User: Here are a target and a starting binder.

Target, the ribosome assembly RNA-binding protein YhbY from Eubacteriales: MAINGNQRAYLRAEANSLDSLLHIGKDDVNENIITELDNLLRTRELVKVTVLKTNTTPIKELANDLAEKTAADIVQVIGRKFVLYKFSEELAKKGKTIYNL

Starting nanobody, numbered sequentially along the chain: QVQLQESGGGLEQPGGSLRLSCATSGVPFSRSNMGWYRQAPGKQRELVATFLFLGRTVYADFVEGRFTISRDNAKNTVYLQMNGLRPEDTAVYYCHARTRIIATGEILDYWGQGTQVTVSS

Predicted structure:
């Protein structure tokens, strides 16, 4: 389910204080990284990713690719960082969602 | 001052229906996840349903399509329509609000006093 503009603005405000939880280097986009990103989204909901200079893929293109592969929403793309959001059914069923989405 | 006030509980027969209401004040309602938990004697409190502020709804597996959560943002009120009631639905039902404070990242949980639902065996 895609987030709307108001929801994205809320998540951008939350993202300002996030540390990157995942760094992508030269040939780092693989099944292991996708699995790790899936796990981070499932437990954290909102994940900041840094793309190291050794990766020459345009940042927006990489963000779109990973968002599709994890079924996440793109919240923000700034510089060499991007932020993804994904609803966590696991957390929601426990009543433990972190962000008000 | 935050207040969550449940109403609509009572005694019903198996297969009957009840509609629970929770009126809130002091809660940033439209930015909170609103939901219902229940607690039967001797059991842990368990999630029944939640309405996330983006419009997504989540139900516990035991609901099996029998209950529907809804909300009215203009009245700051969340509802639980309970159909097909069973004796095992007997419990105190609590309104719950969960809010994350942007400035601090703090997560706040607010609870109502509970309303008794009793389904005769």
């Amino acid at each position: 389910m895609a987030i709307n503009g108001n929801q994205r603005a809320y998540l951008r405000a939350e993202a300002n204080s996030l540390d990157s939880l995942l760094h992508i280097g030269k040939d780092d986009v693989n099944e292991n990284i996708i699995t790790e990103l899936d796990n981070l989204l499932r437990t954290r909901e909102l994940v900041k990713v840094t793309v190291l200079k050794t990766n020459t893929t345009p940042i927006k293109e990489l963000a779109n690719d990973l968002a599709e592969k994890t079924a996440a929403d793109i919240v923000q793309v700034i510089g060499r960082k991007f932020v993804l959001y994904k609803f966590s059914e696991e957390l929601a069923k426990k009543g433990k969602t972190i962000y008000n989405l | 001052q935050v207040q969550l006030q449940e109403s609509g509980g009572g005694l019903e027969q198996p297969g009957g229906s009840l509609r629970l209401s929770c009126a809130t004040s002091g809660v940033p309602f439209s930015r909170s996840n609103m939901g219902w938990y229940r607690q039967a004697p001797g059991k842990q409190r368990e999630l029944v349903a939640t309405f996330l502020f983006l419009g997504r709804t989540v139900y516990a597996d035991f609901v099996e399509g029998r209950f529907t959560i809804s909300r009215d943002n203009a009245k700051n009120t969340v509802y639980l329509q309970m159909n097909g009631l069973r004796p095992e639905d007997t419990a105190v039902y609590y309104c719950h609000a969960r809010t994350r404070i942007i400035a601090t990242g703090e997560i706040l949980d607010y609870w109502g006093q509970g309303t008794q639902v009793t389904v005769s065996s």

Where do they meet?

Reply: Mainly along the target's loop from Lys96 to Leu101, with Phe87 and the helical residues Gln7, Tyr10, Glu14, Ala92 and Lys93. All three nanobody CDRs and some framework residues take part. Every structure and binding effect here is computed, not measured.

User: Is Arg100→Asn in CDR3 a gain-of-affinity mutation?

Reply: No, predicted affinity falls. The binder's Arg100 packs against the target's Glu14, Ile98 and Tyr99 and forms a salt bridge with Glu14. This candidate has no reliable pose, but a short, neutral asparagine presumably lacks both the reach and the charge.

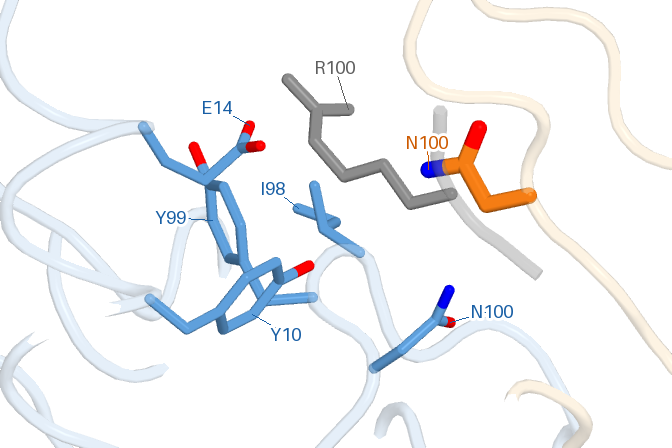
Arg100→Asn near the target's Glu14, Ile98 and Tyr99, with the old side chain gray, the new one orange and target residues blue. The close-ups each come from a single predicted structure, whose polar contacts are dashed; the description keeps to bonds found in a majority of the models.

User: Is Asn33→Gln in CDR1 harmful or helpful?

Reply: Harmful, by prediction. Asn33 hydrogen-bonds to the target's Thr97. Glutamine's extra carbon may misplace the amide, though the complex is too uncertain to tell.

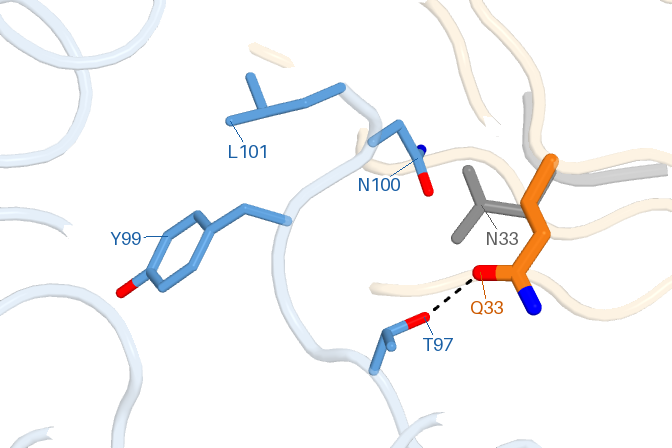
Asn33→Gln near the target's Thr97 and Asn100.

User: What does Arg100→Tyr do to binding?

Reply: It weakens predicted binding, and no dependable pose emerges. Tyrosine offers packing surface but no positive charge for the target's Glu14, a shortcoming it shares with asparagine.

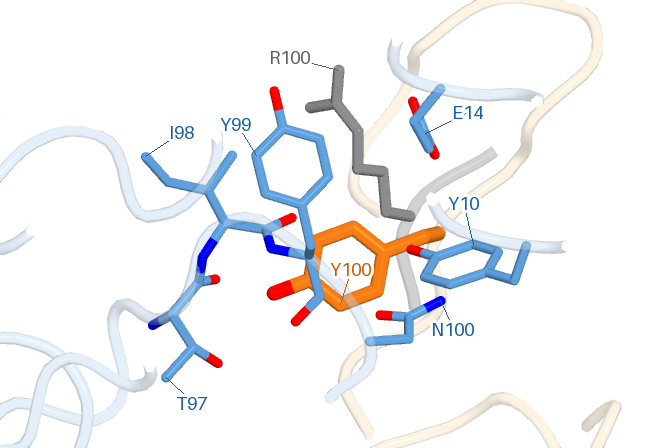
Arg100→Tyr laid onto the earlier pose, near the target's Glu14, Ile98 and Tyr99.

User: Where does Asn33→Phe with Leu54→Asn land relative to the best design so far?

Reply: Below the starting design, as modelled. Phenylalanine cannot make Asn33's hydrogen bond to the target's Thr97, and asparagine replaces a hydrophobic CDR2 side chain resting on the target's Gln7. The pose is unresolved, and either mutation could be responsible.

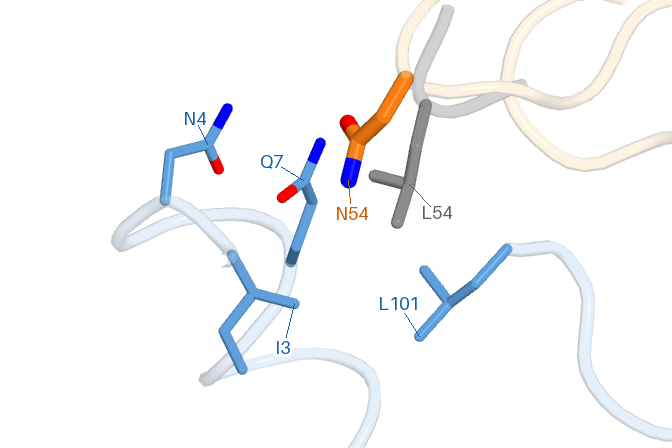
Leu54→Asn laid onto the earlier pose, near the target's Gln7 and Leu101.

User: Do Leu52→Tyr and Leu54→Phe together raise affinity?

Reply: Yes, predicted affinity improves greatly, and both carry forward. In CDR2, Tyr52 keeps leucine's packing on the target's Phe87 and Leu101 and adds packing and a hydrogen bond with Thr97. Phe54 spreads beyond the target's Gln7 to Asn6, Tyr10 and Leu101.

Some contacts disappear, including the binder's Asn33 bond to Thr97. The rings probably cover this surface more fully, though the credit cannot be divided between them.

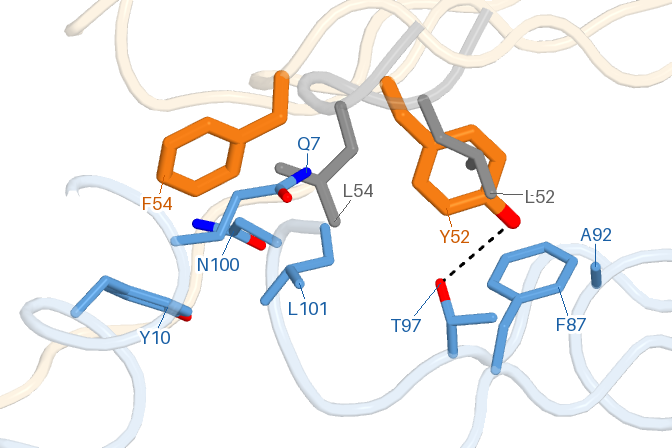
Leu52→Tyr and Leu54→Phe among the target's Gln7, Tyr10, Phe87, Thr97 and Leu101.

User: Does Arg100→Trp harm or help this new complex?

Reply: It is predicted to do severe harm, and the binder cannot be placed reliably. Like the other replacements here, tryptophan cannot form a salt bridge with the target's Glu14, suggesting that bulk is no substitute for charge.

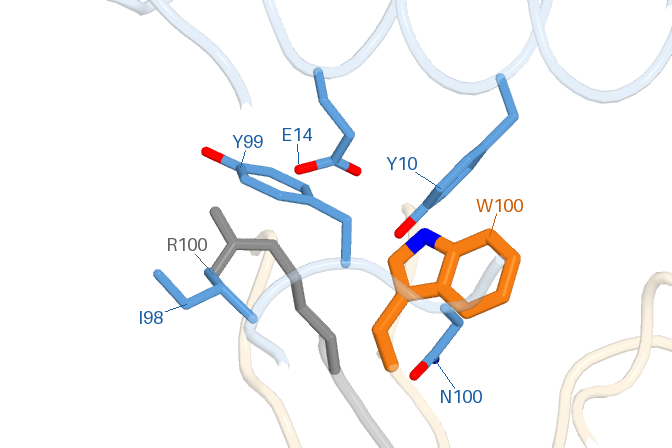
Arg100→Trp near the target's Glu14, Ile98 and Tyr99.

User: What does Arg56→Lys in CDR2 do?

Reply: It weakens computed binding. Lysine keeps arginine's packing on the target's Phe87 and adds a salt bridge to Glu89. But the pose shifts, and the binder's Tyr52 loses its hold on the target's Thr97 and Leu101. That loss may outweigh the bridge and the other new contacts.

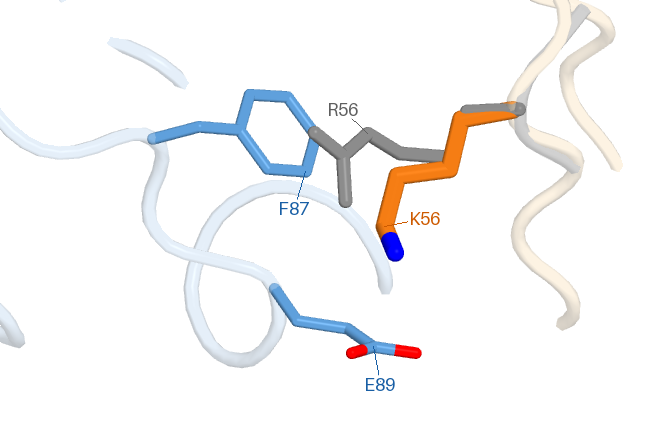
Arg56→Lys near the target's Phe87 and Glu89, with the old binder laid onto the new pose.

User: Where does Phe53→Asn with Ile107→Trp land?

Reply: Far below the best design so far, in the predictions. CDR2's Phe53 packs on the target's Asn100, and CDR3's Ile107 on its Ile98. Lost hydrophobic surface or crowding by tryptophan could be the cause, but without a trustworthy pose neither can be singled out.

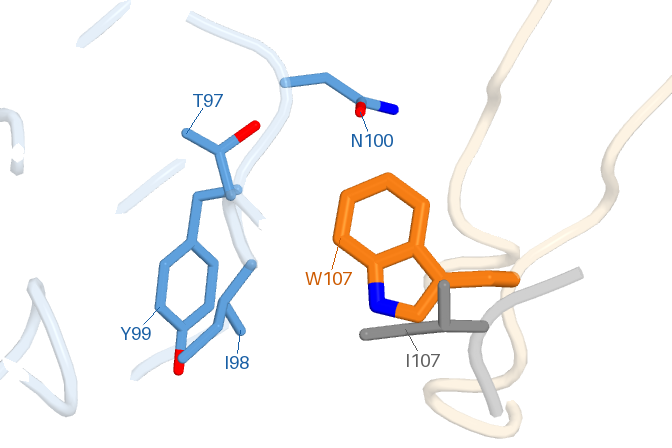
Ile107→Trp near the target's Thr97, Ile98 and Tyr99.

User: Is Ile102→Val in CDR3 a gain in affinity?

Reply: No, predicted affinity is essentially unchanged, so isoleucine stays. Valine keeps the contact with the target's Glu14 and trades Tyr10 for Ala13, apparently an even exchange along that helix.

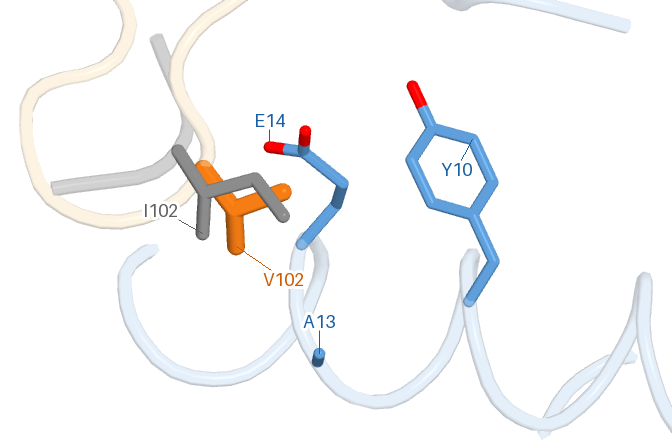
Ile102→Val beside the target's Tyr10, Ala13 and Glu14.

User: Is Ile107→Phe harmful or helpful?

Reply: Neither; it is modelled as roughly neutral and is not kept. The ring packs on the target's Ile98 as isoleucine does. Elsewhere, the binder's Tyr52 gains contact with the target's Asn100, while its Arg98 loses a hydrogen bond to the target's Thr97 backbone.

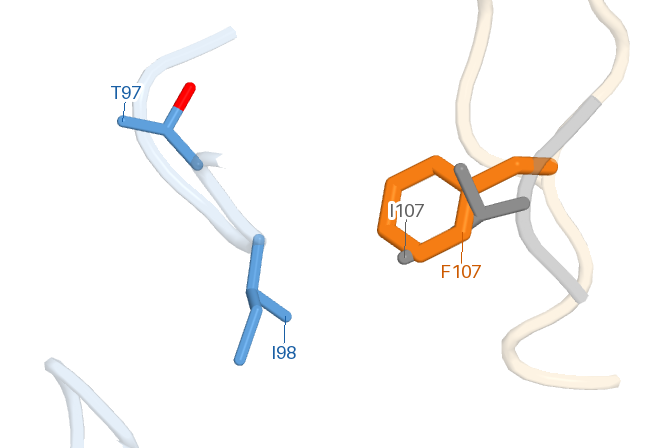
Ile107→Phe beside the target's Thr97 and Ile98.

User: What does Phe54→Thr do to binding?

Reply: Predicted binding weakens. Phenylalanine spans the target's Asn6, Gln7, Tyr10 and Leu101, whereas threonine only grazes Gln7 and Leu101. Despite gains elsewhere, the binder's Arg100 also loses packing on the target's Glu14 and Ile98. Threonine seems too small for this patch.

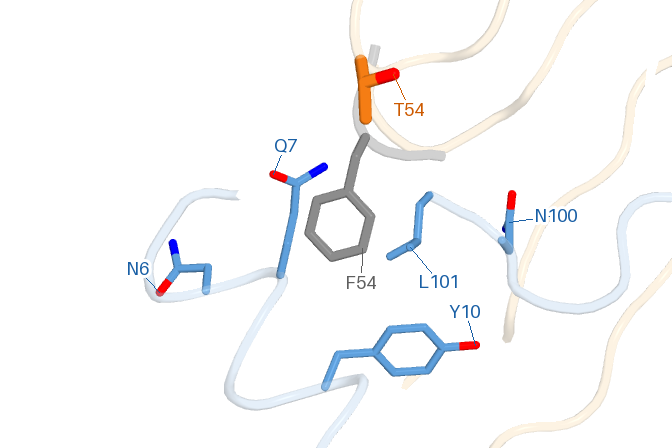
Phe54→Thr near the target's Asn6, Gln7, Tyr10 and Leu101.

User: Where does Phe54→Met with Gly105→Arg land?

Reply: It is predicted to fall below the best design so far. Methionine keeps the target's Asn6, Gln7 and Leu101 and reaches Asn100, but misses Tyr10. In CDR3, Arg105 hydrogen-bonds to the target's Ser17, where glycine has no steady contact, and the binder's Val58 leaves the target's Ala92. Losing the ring may matter, but so may losing glycine's flexibility.

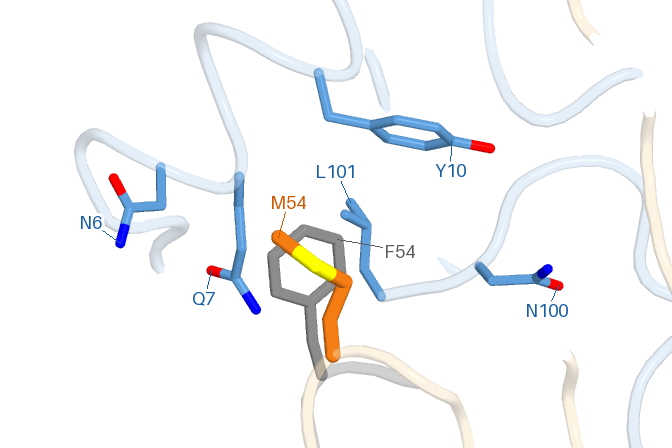
Phe54→Met near the target's Asn6, Gln7, Tyr10, Asn100 and Leu101.

User: Is Arg31→Gln in CDR1 a gain-of-affinity mutation?

Reply: Yes, predicted affinity improves, and Gln31 carries forward. Both residues make a backbone hydrogen bond to the target's Asn100. The binder's Ile102 gains the target's Ala13, while framework Leu47 loses the target's Lys93. These small changes do not clearly explain the gain.

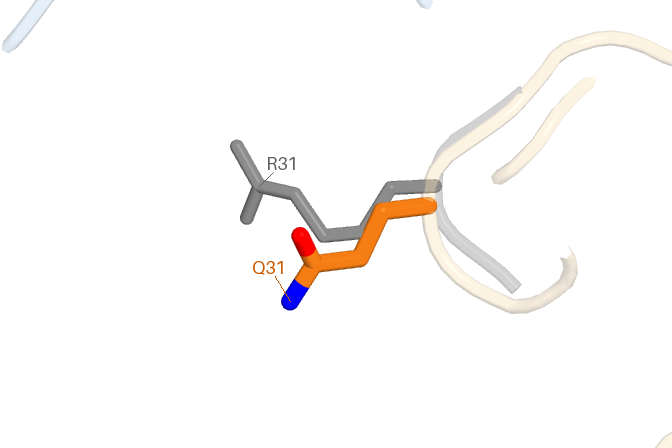
Arg31→Gln, with no target residue close enough to be drawn.

User: Is Tyr52→Lys with Arg56→Tyr harmful or helpful?

Reply: Very harmful, by prediction, with no credible pose. Tyr52 packs on the target's Phe87, Thr97 and Leu101, while Arg56 rests on Phe87 and now hydrogen-bonds to Leu101's backbone. Putting lysine's charge against that largely hydrophobic patch is plausibly costly, but the mutations' effects cannot be separated.

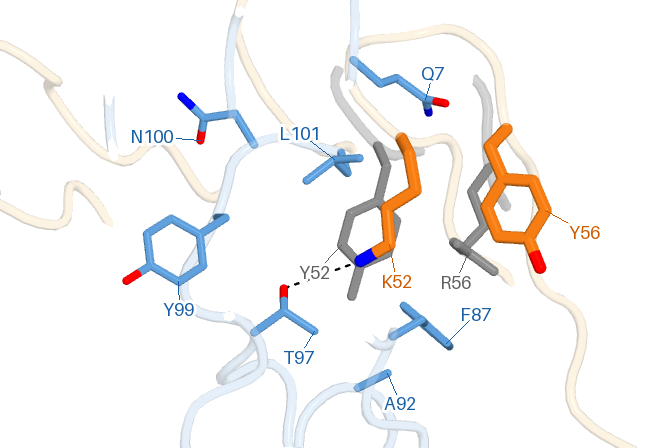
Tyr52→Lys and Arg56→Tyr near the target's Phe87, Thr97 and Leu101.

User: What does Phe53→Val do?

Reply: It strengthens predicted binding and is kept. Valine still packs on the target's Asn100 and adds a backbone-to-backbone hydrogen bond with it. The binder's Tyr52 and Phe54 now touch that residue too, although Gln31 loses its bond there. A compact hydrophobic side chain may let CDR2 settle closer.

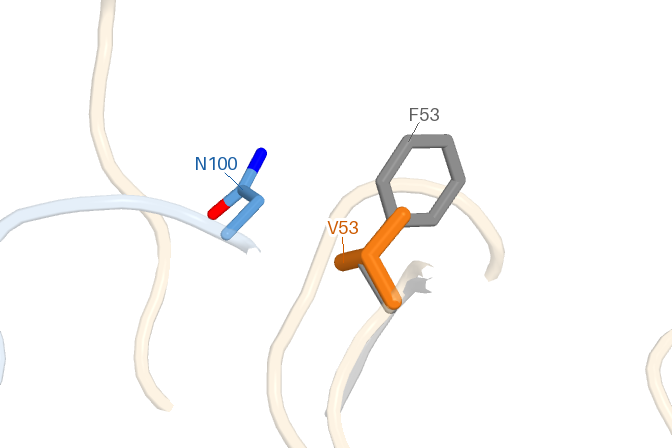
Phe53→Val beside the target's Asn100.

User: Where does Tyr52→Trp land?

Reply: Far below the best design so far, as computed. Tryptophan still packs on the target's Phe87, Thr97 and Leu101, but loses the Thr97 hydrogen bond and the contact with Asn100. The binder's Val53 and Arg56 also lose their bonds to the target's backbone, despite new contacts at its Gly95. The larger ring may push CDR2 out of position.

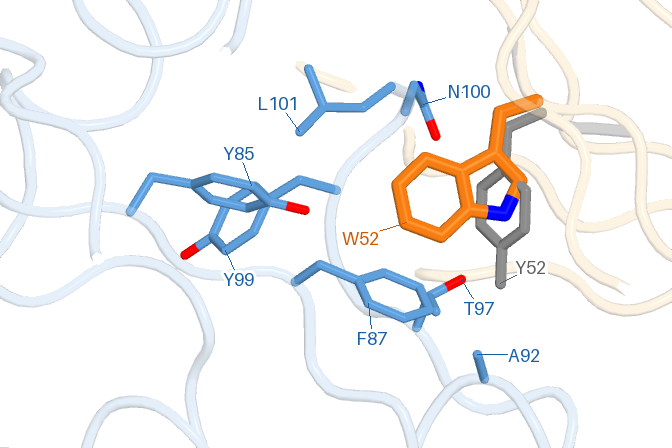
Tyr52→Trp among the target's Phe87, Thr97, Asn100 and Leu101.

User: Does Ile102→Leu raise affinity?

Reply: No, predicted affinity holds steady, and isoleucine remains. Like valine, leucine touches the target's Ala13 and Glu14 in place of Tyr10 and Glu14, suggesting that this position tolerates different aliphatic shapes.

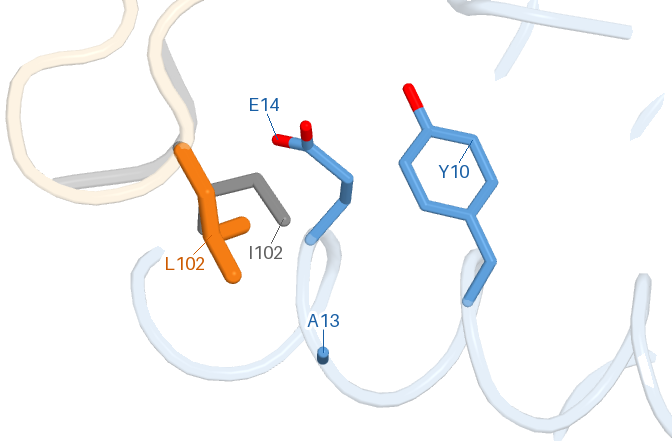
Ile102→Leu beside the target's Tyr10, Ala13 and Glu14.

User: Which design comes out best overall?

Reply: The one carrying Arg31→Gln, Leu52→Tyr, Phe53→Val and Leu54→Phe. It is predicted to bind far better than the start, with a confidently modelled interface.

Final sequence: QVQLQESGGGLEQPGGSLRLSCATSGVPFSQSNMGWYRQAPGKQRELVATFYVFGRTVYADFVEGRFTISRDNAKNTVYLQMNGLRPEDTAVYYCHARTRIIATGEILDYWGQGTQVTVSS

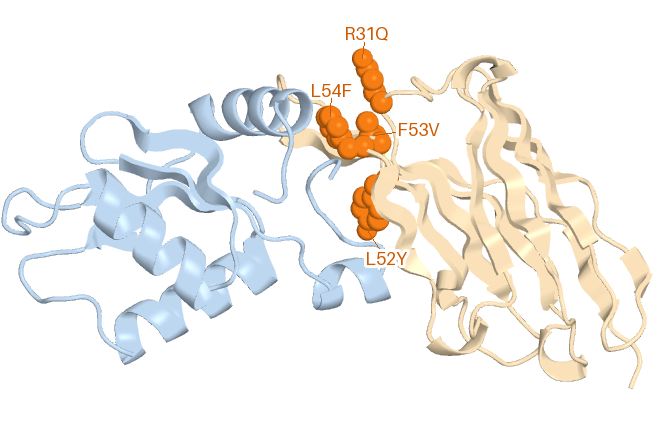
The whole final complex, with the target pale blue, the binder pale orange and side chains that differ from the start as orange spheres.

User: What does this target want from a binder?

Reply: The predictions favor a close-fitting CDR2. That means tyrosine at 52 to pack by the target's Phe87 and Leu101 and hydrogen-bond to Thr97, compact valine at 53 against its Asn100, and phenylalanine at 54 across its Asn6, Gln7, Tyr10 and Leu101. Arginine at 56 adds packing and a bond to the target's backbone.

In CDR3, they favor arginine at 100, paired with the target's Glu14. Binder position 102 accepts isoleucine, valine or leucine, and 107 accepts isoleucine or phenylalanine. In CDR1, glutamine is preferred to arginine at 31, for unclear reasons, and asparagine fares best among the residues tried at 33.

They argue against uncharged replacements at binder position 100, tryptophan at 52, a small residue like threonine at 54, and lysine at 56, where a new salt bridge comes with a shifted pose and weaker predicted binding.